# Shaping a nanobody for ribosome-binding factor A

The target is ribosome-binding factor A from Opitutaceae.

Target sequence: MSNRTIRIAELVQRELGTYLHTKYKQEAVAITVAGVEVAPDLKTGKVFFSIFGDDETVAERFRWLLRKRGELRRELAKHIKIKHSPDWVFQMDEAINRGNRVLDLLDDIDRADRDREKETNE

Starting nanobody, numbered sequentially along the chain: QVQLQESGGGLVQAGGSLRLSCAASGNTLSDGPMGWYRQAPGKEREFVAAIDPSGSALYADSVKGRFTISRDNAKNTVYLQMNSLKPEDTAVYYCASSPERYWGQGTQVTVSS

In silico complex, binder last:
Amino acid sequence: MSNRTIRIAELVQRELGTYLHTKYKQEAVAITVAGVEVAPDLKTGKVFFSIFGDDETVAERFRWLLRKRGELRRELAKHIKIKHSPDWVFQMDEAINRGNRVLDLLDDIDRADRDREKETNE
Amino acid sequence: QVQLQESGGGLVQAGGSLRLSCAASGNTLSDGPMGWYRQAPGKEREFVAAIDPSGSALYADSVKGRFTISRDNAKNTVYLQMNSLKPEDTAVYYCASSPERYWGQGTQVTVSS
Repeated sequence: MSNRTIRIAELVQRELGTYLHTKYKQEAVAITVAGVEVAPDLKTGKVFFSIFGDDETVAERFRWLLRKRGELRRELAKHIKIKHSPDWVFQMDEAINRGNRVLDLLDDIDRADRDREKETNE
Repeated sequence: QVQLQESGGGLVQAGGSLRLSCAASGNTLSDGPMGWYRQAPGKEREFVAAIDPSGSALYADSVKGRFTISRDNAKNTVYLQMNSLKPEDTAVYYCASSPERYWGQGTQVTVSS
């Protein structure tokens, strides 16, 4: 684990959080960027979100985040000084208090997102 | 590390009111949302309300219109004003900070009919 991946992760967490709460203040009121991980080769990374809310609200807000993923990746690219921006994957932080219903909804959202990507590659 | 101290719980008759407080220590709590969850015996913990540093709030449908969350950033304290209480509101109420990894000890609210 290198100092560079740590610095990139900290930068992404800070800049993404600021951007969401500045541009999407009402939509992001209960959303927190809980953590960021960057692969050693800098080609991929994960952004973990924590969302306050009941199960359906959490799933809907995460779905909203996935719809914004392209915009958010583009915004992050402005701040990261590397040759290629990592491919950012958005995930829910697995913090305590997730009910079975939320986990099922999140799994369905993740599956639909991956299926959509496979169809565009055909 | 962050510490959360809930207070204000107790026994109250249906239709009554209580005000819960959550005092926070640590710099990270002033920068993000804070909220309340509750857990009744034998049930999963459920969301009640959240408030961000700017004062914007979100409520569970079951408490909307009866509960009000507010925040005093200078005191690092969040309040939950609970009006028109029902027996169904009986639970241990937990204060939570973002990310949802910091929880207080909880305060018991009991609403008798």

Nothing here comes from a measurement: every structure and every effect on binding is a computed prediction.

## 1. P33E

In the starting design, our first template, CDR1 residue Pro33 rests against Ala30 in a target loop. Swapping it for glutamate brings a large predicted loss in complex formation.

The variant finds no reliable binding position. A charged side chain is probably a poor match for this nonpolar spot, and the loop may also miss proline's rigidity.

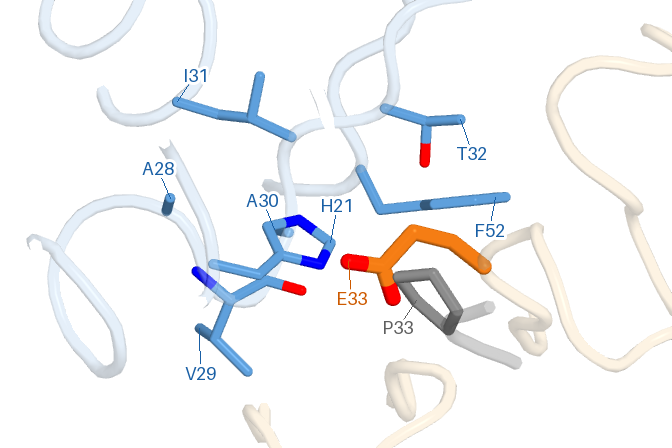
P33E near target Ala30, Thr32 and Phe52, with the old side chain in gray, the new one in orange and target residues in blue. Dashes in these pictures mark polar contacts in a single prediction; the text counts only contacts that most of the models share.

## 2. S54A

The binder's Ser54, in CDR2, only grazes target Lys25. Per the modelling, S54A appears to be neutral.

Alanine makes no lasting contact with the target, which suggests the serine hydroxyl contributes little. The template keeps Ser54.

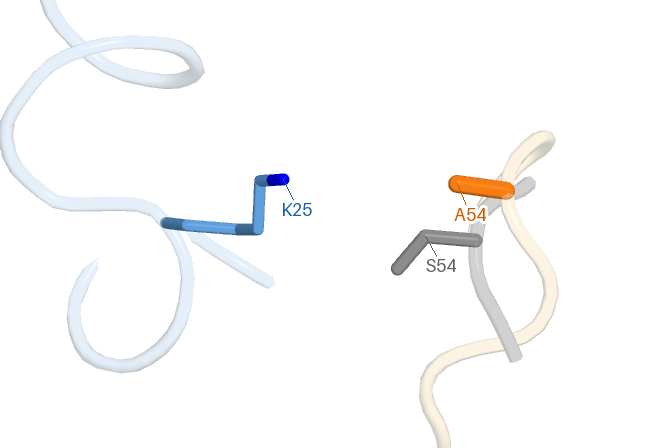
S54A beside target Lys25.

## 3. S98E/P99V

In CDR3, Ser98 lies against target Thr32 and Phe52, while Pro99 brushes Thr32 and Ala34. S98E/P99V is likely a major setback for predicted binding.

No convincing complex emerges. Glutamate may be too large and too charged for the space beside Phe52, but valine also changes the loop, and the two effects cannot be separated here.

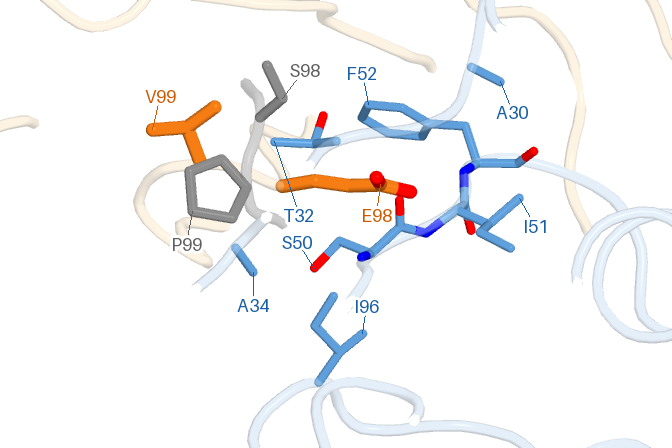
S98E/P99V near target Thr32, Ala34, Ser50 and Phe52.

## 4. A57T/E100M

Ala57 in CDR2 has no consistent contact with the target, and Glu100 in CDR3 just reaches target Ile96. In the A57T/E100M variant, the binder's predicted hold on the target is stronger.

Thr57 lightly touches target Val29, and Met100 settles against target Phe52 and Arg98. The binder's Pro99 gains a backbone hydrogen bond to target Ser50, while its Ser98 loses contact with Phe52. A flexible, nonpolar methionine plausibly suits an aromatic surface better than a carboxylate does, though neither mutation is tested alone. Both enter the template.

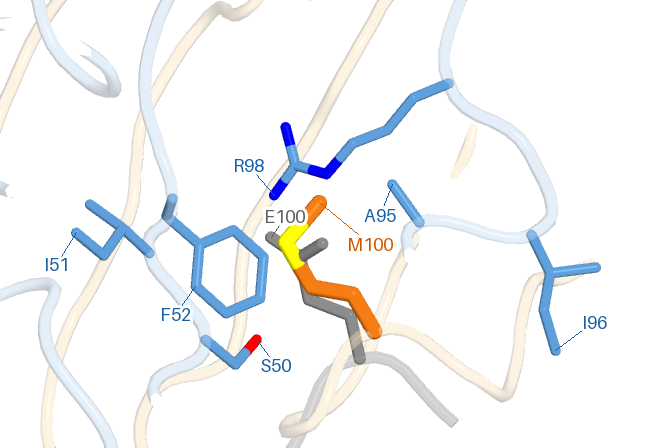
E100M among target Ser50, Phe52, Ile96 and Arg98.

## 5. S97G

Ser97 in CDR3 makes glancing contact with target Phe52. Replacing it with glycine makes essentially no difference to predicted complex formation.

Gly97 skims the same ring, and the backbone hydrogen bond to target Ser50 passes from the binder's Pro99 to Met100. The loop seems able to adjust without this side chain. Ser97 stays.

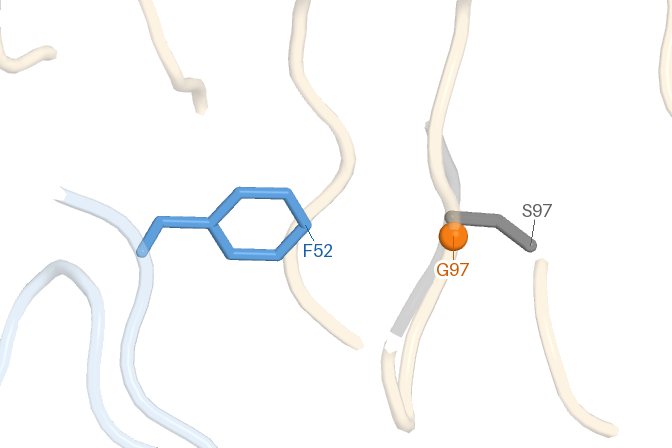
S97G next to target Phe52.

## 6. P99T

The binder's Pro99 hydrogen-bonds through its backbone to Ser50, on a target strand. According to the predictions, P99T appears to boost binding.

Thr99 keeps that bond and adds packing against target Ala34, and the neighboring Ser98 gains a backbone hydrogen bond to target Thr32. Removing proline's ring may free CDR3 to lie more closely along these strands. P99T joins the template.

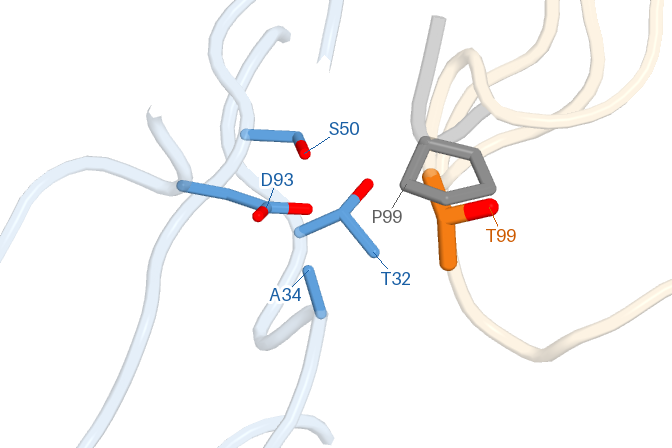
P99T with target Thr32, Ala34, Ser50 and Asp93.

## 7. G35Q/S56K

Gly35, at the end of CDR1, sits just within reach of target Phe52, and Ser56 in CDR2 leans on target Val29. G35Q/S56K is expected to be a severe setback.

The binder no longer docks with any confidence. Glutamine could crowd Phe52, or lysine could be unwelcome near target Lys25. This pair cannot tell us which matters, and neither is kept.

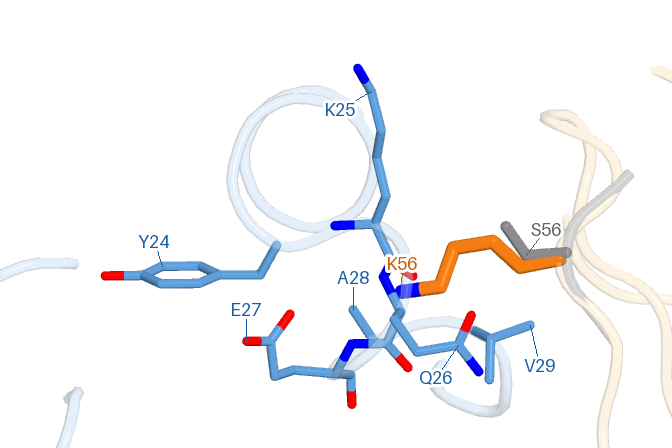
S56K near target Lys25, Gln26 and Val29, with the variant overlaid on the template's pose.

## 8. P33Q

In the current template, the binder's Pro33 contacts both Ala30 and Phe52 of the target. With glutamine in its place, the modelled hold on the target is weaker.

Gln33 reaches the same residues, and the binder's Phe47 and Arg101 pick up contacts with target Asp54 and Ala95, respectively. However, the backbone hydrogen bond from Ser98 to target Thr32 disappears. Glutamine does less damage than glutamate did in the starting design, but both results suggest that compact, nonpolar proline fits best. It stays.

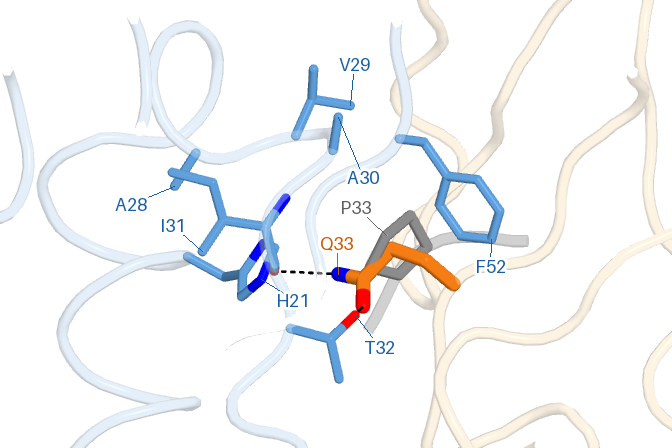
P33Q near target Ala30, Thr32 and Phe52.

## 9. G35V/S56R

This variant returns to the binder's Gly35, at the edge of target Phe52, and Ser56, against target Val29. The computed consequence of G35V/S56R for complex formation is a heavy loss.

Again there is no dependable pose. As in variant 7, position 35 gains bulk while position 56 gains a positive charge, so either could be responsible. The template is unchanged.

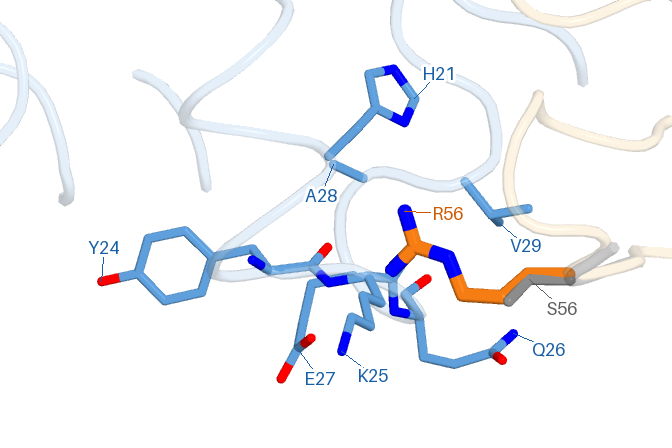
S56R near target Lys25, Gln26 and Val29, with the variant superimposed on the template's pose.

## 10. M100L

The binder's Met100 now nestles against target Ser50, Ile51, Phe52 and Ile96. In the calculations, M100L appears to leave binding about where it was.

Leucine retains Phe52 and Ile96 but gives up Ser50 and Ile51. Nonpolar bulk against the hydrophobic side chains seems to matter more than the exact shape. The template keeps methionine.

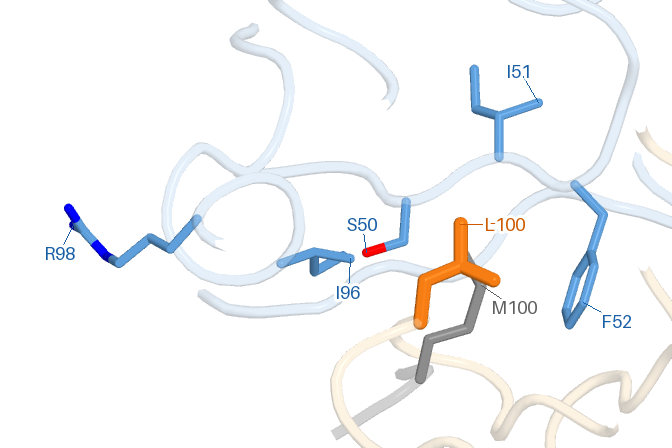
M100L against target Ser50, Ile51, Phe52 and Ile96.

## 11. G32R

Gly32 in CDR1 has no persistent contact with the target. G32R is likely a serious setback, going by the predictions.

Arginine finds no steady partner either, yet the binder shifts on the target. Ser98 loses its backbone hydrogen bond to target Thr32, and Thr99 loses both its packing on target Ala34 and its bond to Ser50. Glycine may permit a CDR1 shape that the rest of the interface depends on, so a residue can matter without touching the target. Gly32 is retained.

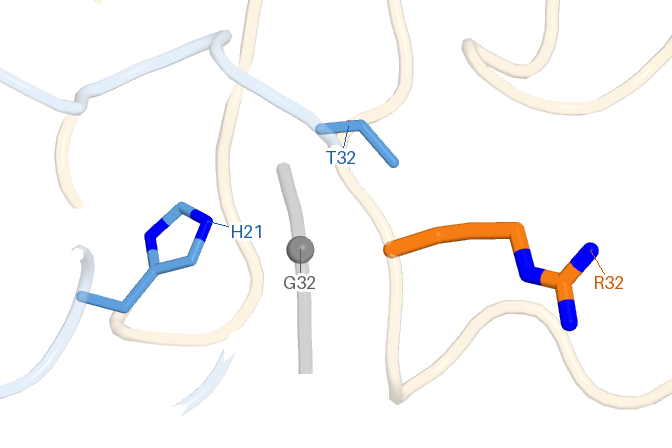
G32R with target His21 and Thr32.

## 12. T99V

The binder's Thr99 sits against target Ala34 and makes a backbone hydrogen bond to Ser50. In the T99V variant, the predicted grip on the target is weaker.

Val99 holds no stable contact, and the backbone bond between Ser98 and target Thr32 goes too. Valine is nearly threonine's shape, with a methyl in place of the hydroxyl. A wholly nonpolar branched side chain may therefore keep the loop from seating against the strands. Thr99 stays.

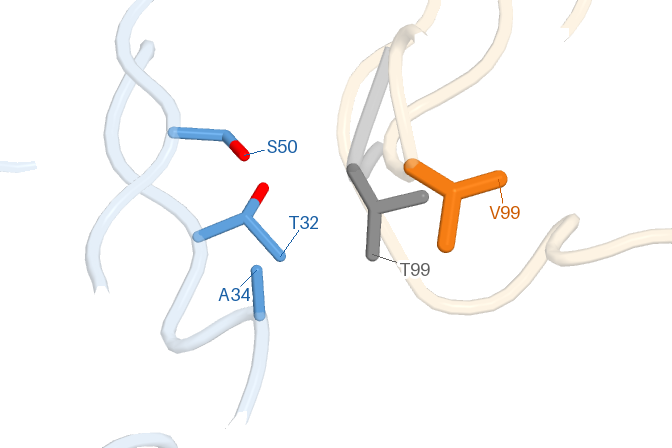
T99V near target Thr32, Ala34 and Ser50.

## 13. G35D

Here the binder's Gly35, which skirts target Phe52, changes alone. Aspartate produces a steep predicted loss in complex formation.

No trustworthy pose is found. The side chain probably intrudes on the space Phe52 needs and places a charge beside its ring. Position 35 alone can thus disrupt the modelled complex, so variants 7 and 9 say little about position 56.

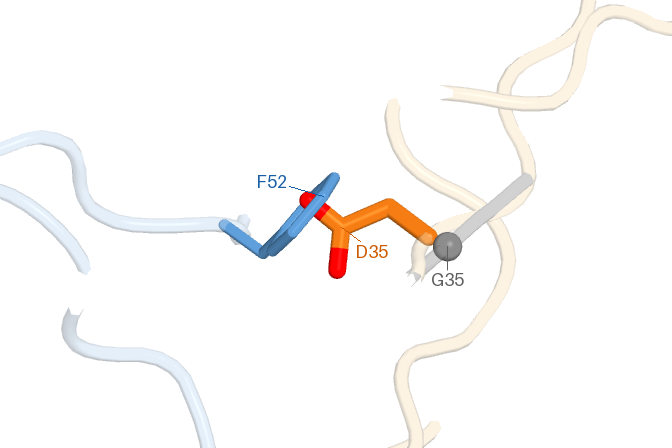
G35D beside target Phe52, with the variant placed on the template's pose.

## 14. S56Y

Ser56 in CDR2 rests on target Val29. Per the modelling, S56Y appears to strengthen binding.

Tyr56 keeps Val29 and extends across target Lys25 and Gln26, where a helix meets a loop. The broad ring can plausibly cover the nonpolar parts of these side chains while leaving its hydroxyl in water. S56Y is added to the template.

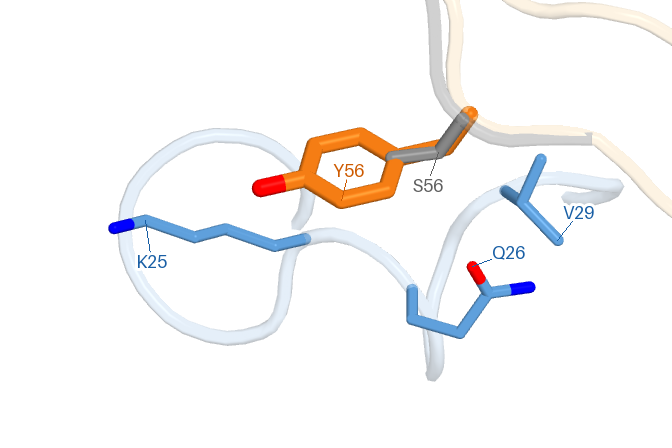
S56Y with target Lys25, Gln26 and Val29.

## 15. T99G

The binder's Thr99 still contacts target Ala34 and bonds through its backbone to Ser50. T99G is likely a wash for predicted binding.

Gly99 gives up Ala34 but makes backbone hydrogen bonds to both Thr32 and Ser50 of the target. The binder's Ser98 trades its packing and backbone bond with Thr32 for a different hydrogen bond to that residue. Pro33 gains target Ile31, and Met100 loses Ser50.

Threonine's hydroxyl is evidently dispensable. What threonine and glycine may share, unlike proline and valine, is that they let CDR3 hydrogen-bond to both target strands. The template keeps threonine.

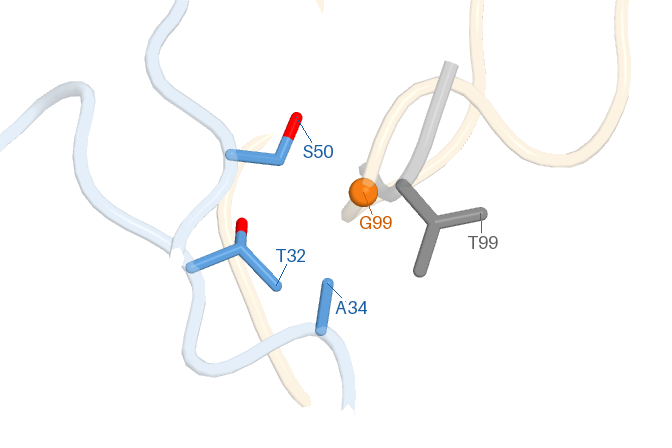
T99G alongside target Thr32, Ala34 and Ser50.

## 16. G35N

The binder's Gly35, on the fringe of target Phe52, becomes asparagine. In this variant, the computed hold on the target is far weaker.

The complex again has no reliable pose. Asparagine resembles aspartate in size but is neutral, so charge alone cannot explain variant 13. Lack of room is the simplest reading, and it also fits the variants carrying glutamine and valine here. Gly35 stays.

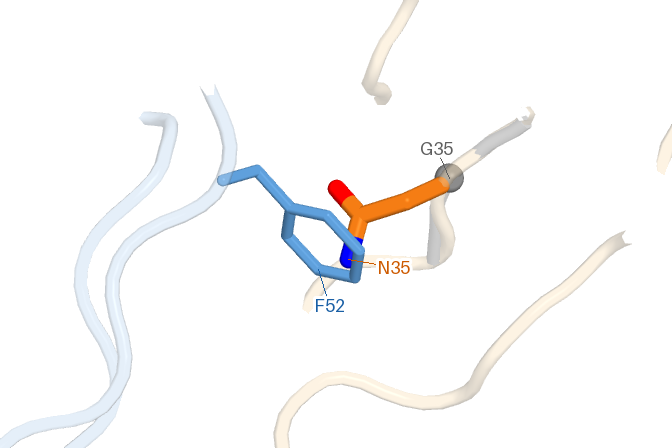
G35N beside target Phe52, with the variant aligned to the template's pose.

## The final design

The best design is variant 14, which carries S56Y/A57T/P99T/E100M. It has a confidently modelled interface and is predicted to bind far better than the starting nanobody.

Final sequence: QVQLQESGGGLVQAGGSLRLSCAASGNTLSDGPMGWYRQAPGKEREFVAAIDPSGYTLYADSVKGRFTISRDNAKNTVYLQMNSLKPEDTAVYYCASSTMRYWGQGTQVTVSS

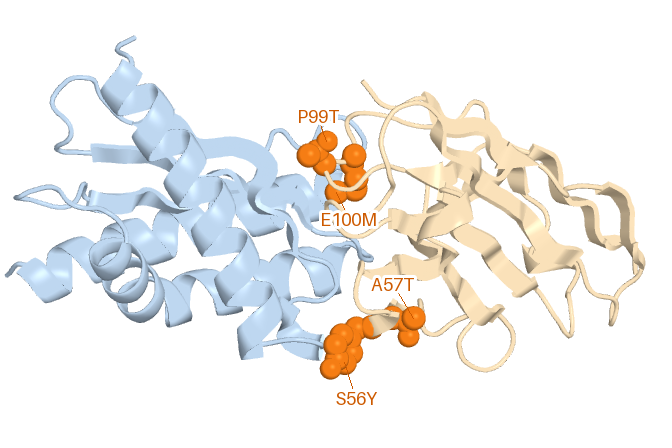
The final complex, with the target in pale blue, the binder in pale orange and side chains that differ from the start as orange spheres.

## What this target wants

The predictions favor a binder built around target Phe52. The binder's Pro33, Tyr37, Phe47, Ala50, Ala96 and Met100 surround it with largely nonpolar surfaces, and leucine serves about as well at position 100. Tyr37 also hydrogen-bonds to the backbone of target Gly53, and Arg101 forms a salt bridge with target Asp93, although neither binder residue was varied.

In CDR3, the models favor backbone hydrogen bonds from Ser98 to target Thr32 and from position 99 to target Ser50. Threonine or glycine suits position 99 better than proline or valine. In CDR2, they favor tyrosine at 56, spanning target Lys25, Gln26 and Val29. Nearby, the binder's Asp52 rests on Val29, and Thr57 makes a backbone hydrogen bond to Gln26 in the final model. Positions 54 and 97 tolerate the smaller residues tried.

The clearest predicted penalties lie in CDR1. Keep glycine at 35, avoid arginine in place of Gly32, and avoid glutamate or glutamine in place of Pro33. Glutamate at 98 is also suspect, though it was never tried alone.